The target is a 3-hydroxyacyl-[acyl-carrier-protein] dehydratase from Eubacteriales.

Target sequence: MVPAEDVLTLLPHRAPMLMVDRVLELREDGCTALKNISHSEPCFQGHFPGNPIFPGVLIIEALAQTCALWLNRDGSGMLPIFAGIASASFRRKVQPGDRLTLSARFVSERKGFYTFRTEAAVEGQCACQAELVVCYKDA

Starting binder: SNYDLELEYATIALPAYDPGLGYWFVLLEAVDKDGNNRHIKFMYDPKEKKWYLLFAAKVKYDDN

In silico complex, binder last:
């Protein structure tokens, strides 16, 4: 069993770019993580005044960081770079008070480019599904 | 990257320095001239003193 609670050990990201609050599970084929959405998120100052909606691009960043948790699971020390979105669909708004469950499942790798199927959900309701590409190799 | 975009509207979601990575990032939600929703990510390379476009992907939103 992999300890589920040390995000700072597994990710190089730091505030304010760090988008994962807790690792819930590391599996051989993927990772599940958690982000709480607070009224205090800086993005709500501008997105949107009086109508806080967590930006879809930040949901995607959180999912990419979940992929990076899995990639760094063995402490290799390489820097994961979010390289692309093959597809993304957004199915509901995410707002303050929501708890995002972030899921990433490894699909394939070619020449240091890793493809993942990902999903962000609030209380079991899908908010985002995406296929993401992360570059994880020596330059 | 080789994205050739004309944008009609853009909202910056997270312009931030990441001290763990040592880079500035800009994340944008935008609409291109054809009406497609785009998520865009730039990274600043301090060695080359340049901004690089990492991606500008089309995305879909469902009504809810």
């Amino acid at each position: 069993m992999v300890p589920a609670e040390d995000v700072l050990t597994l990710l190089p990201h730091r505030a304010p770019m760090l988008m994962v609050d807790r690792v819930l599970e590391l599996r051989e084929d993927g990772c599940t993580a958690l982000k709480n959405i607070s009224h205090s998120e800086p993005c709500f100052q501008g997105h949107f005044p009086g109508n806080p909606i967590f930006p879809g691009v930040l949901i995607i960043e959180a999912l990419a960081q979940t992929c990076a948790l899995w990639l760094n699971r063995d402490g290799s020390g390489m820097l994961p770079i979010f390289a692309g979105i093959a597809s993304a669909s957004f199915r509901r708004k995410v707002q303050p008070g929501d708890r995002l469950t972030l899921s990433a499942r490894f699909v394939s790798e070619r020449k240091g480019f890793y493809t993942f199927r990902t999903e962000a959900a609030v209380e079991g309701q899908c908010a985002c599904q995406a296929e993401l590409v992360v570059c994880y190799k020596d330059a | 990257s080789n994205y050739d975009l004309e944008l009609e509207y853009a909202t910056i979601a997270l312009p931030a320095y990441d001290p763990g990575l040592g880079y500035w990032f800009v994340l944008l939600e935008a609409v291109d001239k054809d009406g497609n929703n785009r998520h865009i990510k730039f990274m600043y390379d301090p060695k080359e003193k340049k901004w690089y476009l990492l991606f500008a992907a089309k995305v879909k939103y469902d009504d809810n």

All structures here were computed, and each effect on binding reflects a prediction model's assessment of the interface rather than a measurement.

## Trial 1: K41R

The swap K41R ranked far lower than the starting design. K41, on the binder's third strand, had formed a salt bridge with E61 on a target helix, but the arginine variant could not be placed reliably on the target. Since both residues are positive, the longer reach and broad, flat tip of arginine may have been the obstacle.

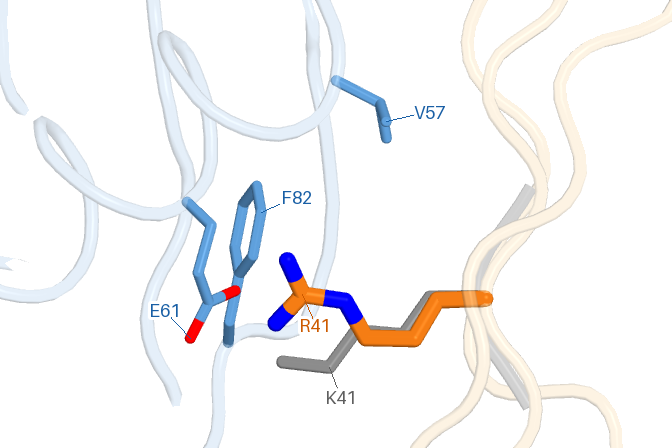
K41R laid onto the earlier pose, with the old side chain gray, the new one orange and target residues V57, E61 and F82 blue. Here and below, any dashes link polar atoms that lie close in one sampled model; some don't hold up in repeat predictions, and the text doesn't count them.

## Trial 2: H39R

H39R, on the same strand, was predicted to impair binding severely. The compact histidine ring had rested against the target's G56, V57 and F90, and with arginine the binding mode became uncertain. A long, charged side chain was probably a poor match for this largely nonpolar patch.

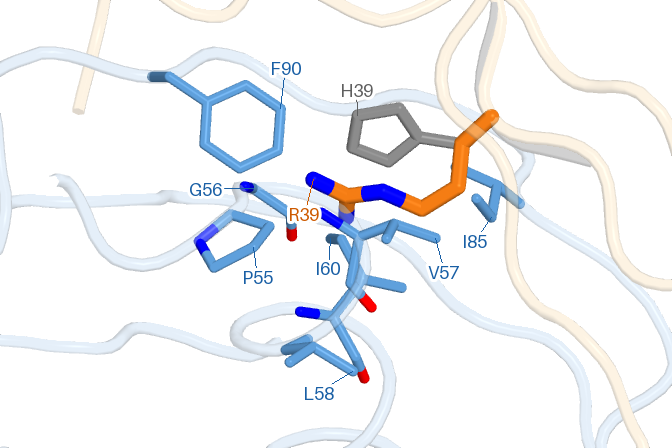
H39R laid onto the earlier pose, near target residues including G56, V57 and F90.

## Trial 3: F25Y

F25Y came out far behind in the prediction. F25, on the binder's second strand, had lain against M17 in a target loop. Tyrosine added only a hydroxyl, yet no dependable arrangement of the complex emerged. The hydroxyl may have lacked room or a hydrogen-bonding partner.

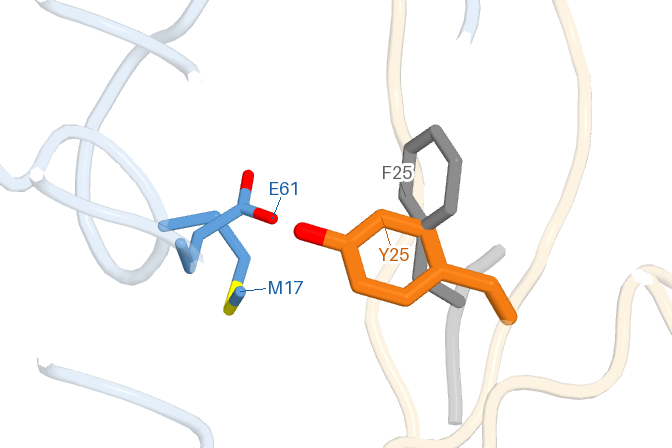
F25Y with target residues M17 and E61.

## Trial 4: L27T

With L27T, also on the second strand, the design ranked much worse. Leucine had reached the target's V57 and E61, while the threonine variant had no well-defined placement. A shorter, more polar side chain would plausibly cover less of this helical surface. The starting sequence remained the working design.

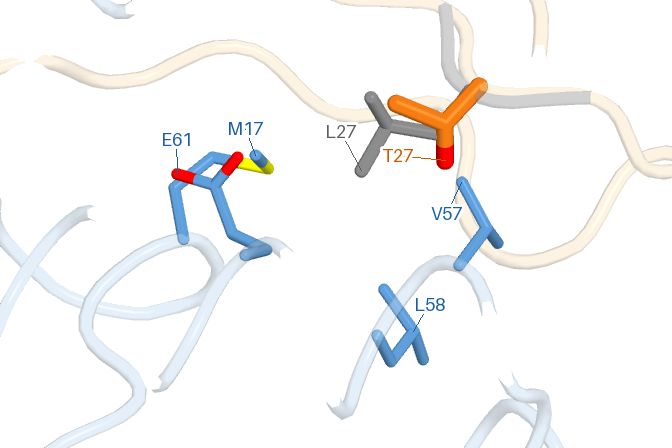
L27T with target residues M17, V57, L58 and E61.

## Trial 5: T11V

T11V was predicted to improve binding, and it entered the working design. On the binder's first strand, threonine had only grazed the target's H47, and valine made similarly light contact with G46, H47 and F48. Elsewhere, the binder's D18 gained contact with target R14 and its L27 with target M17 and L58, while its L14 lost M17. Replacing a hydroxyl with a methyl group may have helped the sheet settle against the target, although the faint local contacts could not establish this.

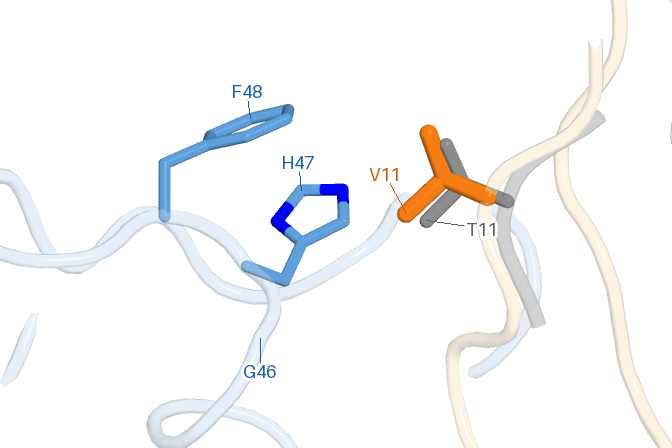
T11V with target residues G46, H47 and F48.

## Trial 6: L54I

L54I ranked about level with the working design and was not kept. Leucine, on the binder's fourth strand, had brushed the target's A83, and isoleucine brushed both F82 and A83. With so little contact, the branching of the side chain apparently mattered little.

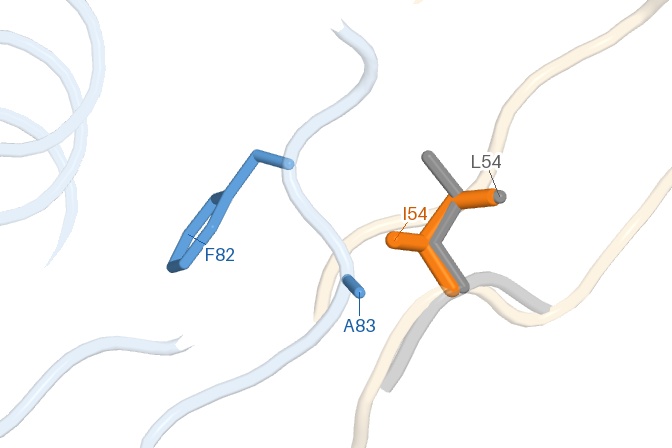
L54I with target residues F82 and A83.

## Trial 7: K60E

The charge reversal K60E left predicted binding essentially unchanged, and lysine was retained. In the binder's tail, either residue made backbone-to-backbone hydrogen bonds with A88 and F90 on a target strand. Such bonds do not involve the side chain, which probably explained the indifference to charge.

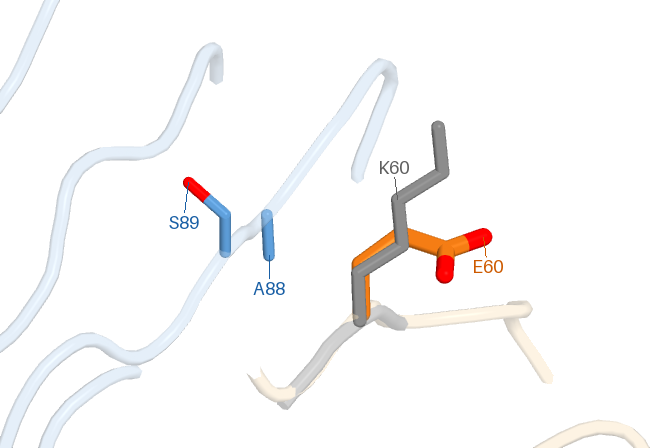
K60E with target residues A88 and S89.

## Trial 8: L28I

L28I came out neither ahead nor behind in the prediction and was set aside. Both side chains made only marginal contact with the target's V57. Neighbors along a strand usually point to opposite faces, so with the binder's L27 facing the target, this residue probably pointed away.

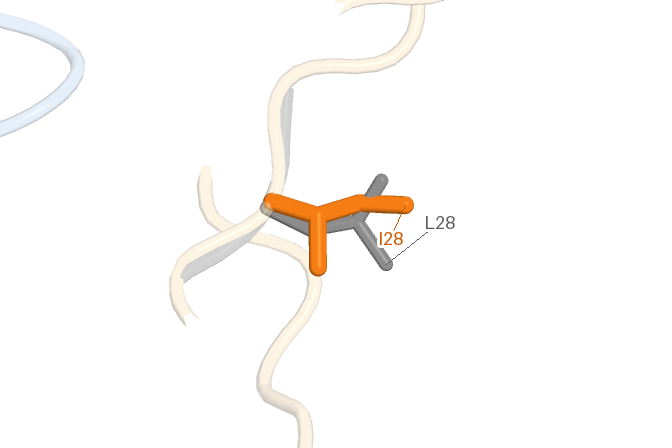
L28I, with no target residue close enough to be drawn.

## Trial 9: P15F

P15F ranked higher and joined T11V in the working design. Neither residue at this first-strand position touched the target consistently. However, the binder's L14 regained target M17, its Y23 reached target K137 and its L27 engaged target E61, while its A16 lost M17. The benefit therefore seemed indirect. Proline restricts the backbone and lacks the amide hydrogen used in strand pairing, so removing it may have allowed a better-fitting sheet.

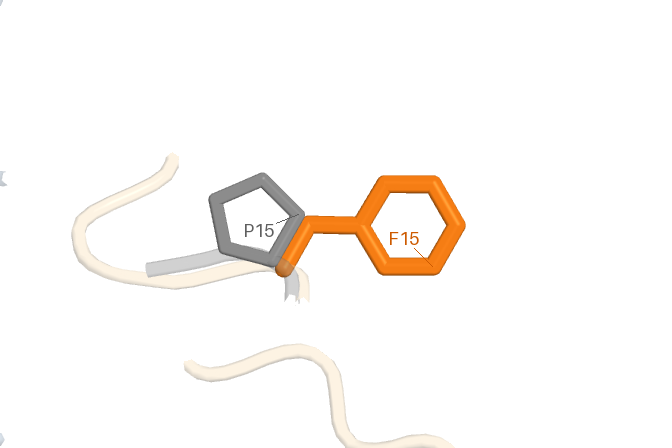
P15F, with no target residue close enough to be drawn.

## Trial 10: D18Y

The prediction put D18Y far behind the working design. D18, on the binder's first strand, had nestled against the target's H13, R14 and M17 and hydrogen-bonded to the R14 backbone. Tyrosine touched P12, H13 and M17 but lost R14 and its bond.

The binder's L21 also lost target P12 and H13, and its L27 lost M17, although its L14 and A16 picked up P16 and M17, respectively. The bulky ring appeared to remove a polar anchor and disturb the packing around it.

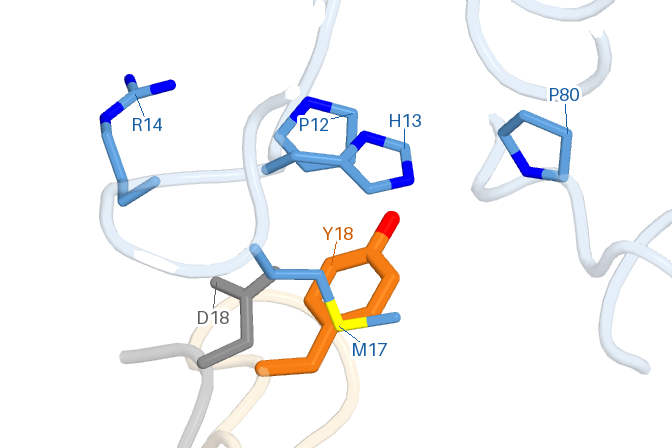
D18Y with target residues including P12, H13, R14 and M17.

## Trial 11: D18N

D18N ranked lower than the working design. Asparagine kept the contacts with target H13 and M17 but, like tyrosine, lost R14 and the hydrogen bond to its backbone. The binder's L21 again lost H13. Because asparagine is close to aspartate in size, the result suggested that the carboxylate itself mattered, perhaps as a stronger hydrogen-bond acceptor. The milder penalty was consistent with less crowding than tyrosine had caused.

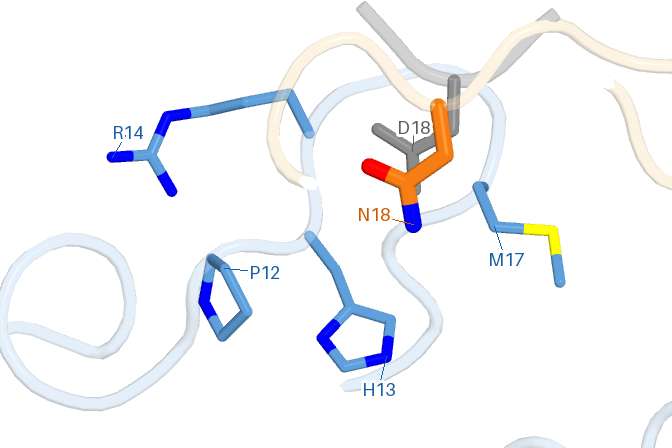
D18N with target residues P12, H13, R14 and M17.

## Trial 12: Y61F

Y61F, in the binder's tail, was predicted to impair binding. Phenylalanine lay against the target's F90 as tyrosine had, but the binder's adjacent D62 no longer rested on target R91. The hydroxyl may have helped position the tail, although no hydrogen bond from it to the target was evident.

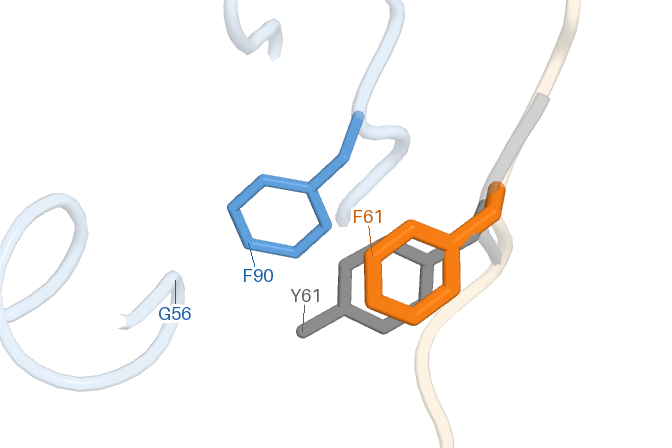
Y61F with target residues G56 and F90.

## Trial 13: L14K

L14K made no appreciable difference to the ranking and was not adopted. On the binder's first strand, lysine preserved leucine's contacts with target M17 and L58 and added a hydrogen bond to the backbone of P16. The binder's A16 shifted from target P16 to M17, and its D18 lost side-on contact with R14. Lysine's hydrocarbon stem could presumably stand in for leucine, but the extra bond brought no net gain.

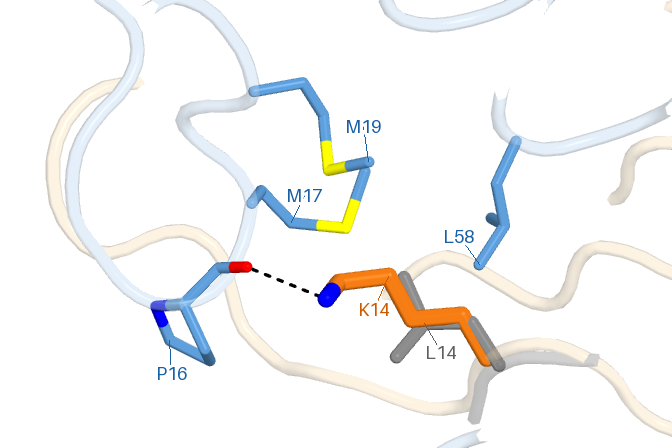
L14K with target residues P16, M17, M19 and L58.

## Trial 14: N64V

With N64V, the prediction stayed about the same, and asparagine was kept. This last residue of the binder had made no lasting contact with the target, and valine only skimmed the target's K93. A nonpolar group at the chain's end seemed to have little surface to bury.

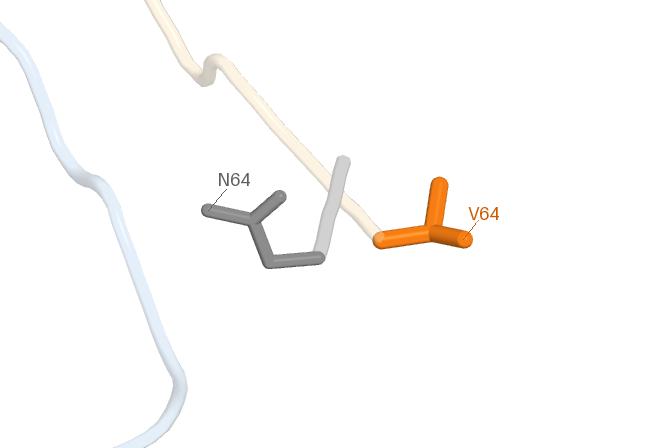
N64V, with the old binder laid onto the new pose and no target residue close enough to be drawn.

## Trial 15: Y61L

Y61L ranked worse than the working design. Leucine still met the target's F90, while elsewhere the binder's Y23 lost target K137. As with phenylalanine, nonpolar contact alone did not match tyrosine, though the local contacts did not reveal why.

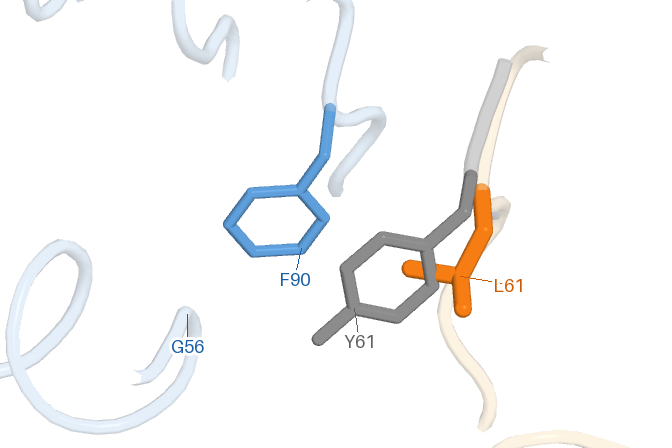
Y61L with target residues G56 and F90.

## Trial 16: L21S

L21S ranked on a par with the working design and was not carried forward. From a binder loop, leucine had touched the target's P12, H13 and L79, whereas serine retained only L79. The binder's D18 gained a hydrogen bond to target H13, and its F25 also reached H13. Meanwhile, its L14 lost target M17 and L58, and D18 lay less closely against R14. These gains and losses may have roughly canceled.

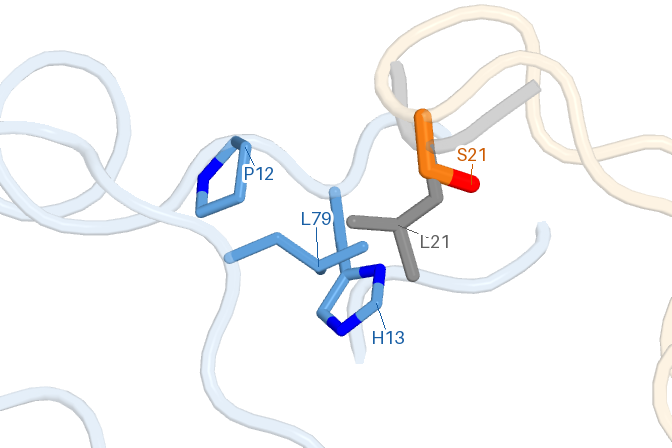
L21S with target residues P12, H13 and L79.

## Trial 17: A13E

A13E was predicted to weaken binding greatly. The alanine on the binder's first strand had fitted against the target's P55 and L58. Glutamate extended to H47 and V57 as well, while the binder's E29 lost its packing against H47. The wider contact probably came at the cost of pressing a charge into a tight, mostly nonpolar site near another glutamate.

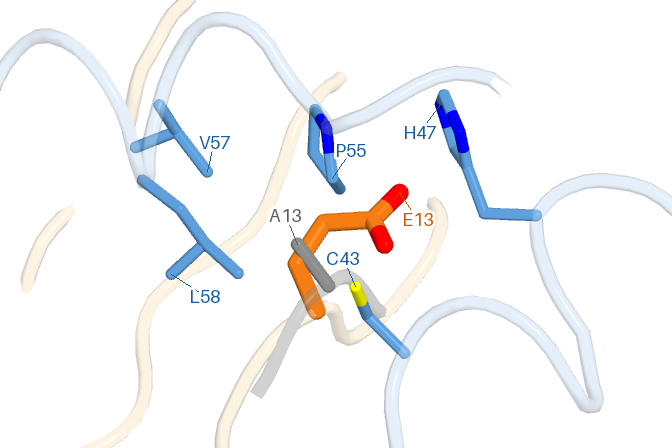
A13E with target residues including H47, P55, V57 and L58.

## Trial 18: Y61D

Y61D came out behind in the prediction. Tyrosine had lain firmly against the target's F90, which the short, charged aspartate scarcely reached. Together with the phenylalanine and leucine results, this suggested that the site favored tyrosine's combination of an aromatic ring and a polar tip.

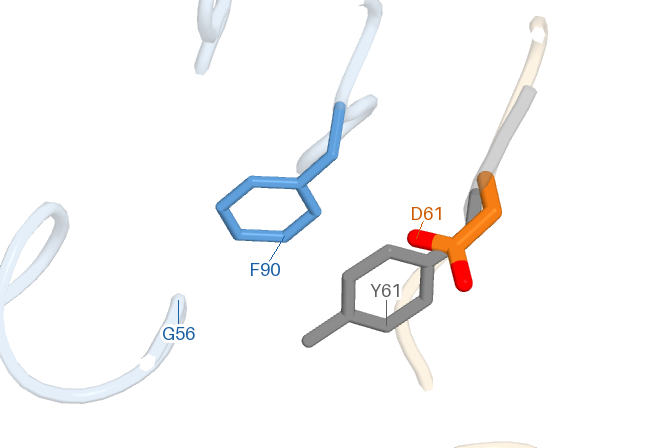
Y61D with target residues G56 and F90.

## The resulting design

The best design carried T11V and P15F. It ranked far higher than the start, and its interface was predicted with confidence.

Final binder: SNYDLELEYAVIALFAYDPGLGYWFVLLEAVDKDGNNRHIKFMYDPKEKKWYLLFAAKVKYDDN

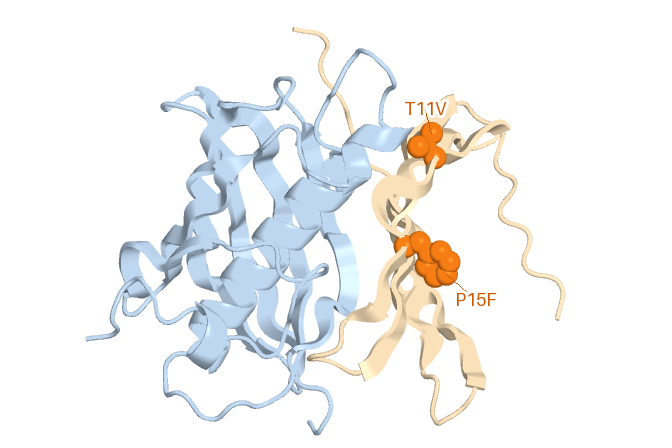
The whole final complex, with the target pale blue, the binder pale orange and the side chains that differ from the start as orange spheres.

## What the predictions favored

The predictions favored a binder sheet with closely fitted side chains over the target's M17, P55, G56, V57, L58 and F90. On the binder, this meant a small A13, nonpolar F25 and L27, and a compact ring at H39. Long, charged replacements for A13 or H39, a hydroxyl on F25 and a shorter, polar replacement for L27 were all heavily penalized.

The polar anchors were also selective. Binder D18 was preferred to asparagine or tyrosine against the target's R14 backbone, and binder K41 to arginine opposite target E61. Binder E29 hydrogen-bonded to target H47 and the backbone of G56 and V57, but was never varied.

Along the target's strands, the binder's untested F55, A57 and V59 supplied nonpolar contact. Its tail paired through the backbone with target A88 and F90, and its D62, also untested, formed a salt bridge with target R91. Tyrosine was the preferred side chain at binder position 61, while positions 14, 21, 28, 54, 60 and 64 tolerated the swaps tried.

Both predicted gains came from binder positions with little or no direct contact: valine at 11, and phenylalanine in place of the strand proline at 15. The predictions thus favored refining the strand that supported the interface while avoiding extra bulk or altered polarity at its closely fitted anchors.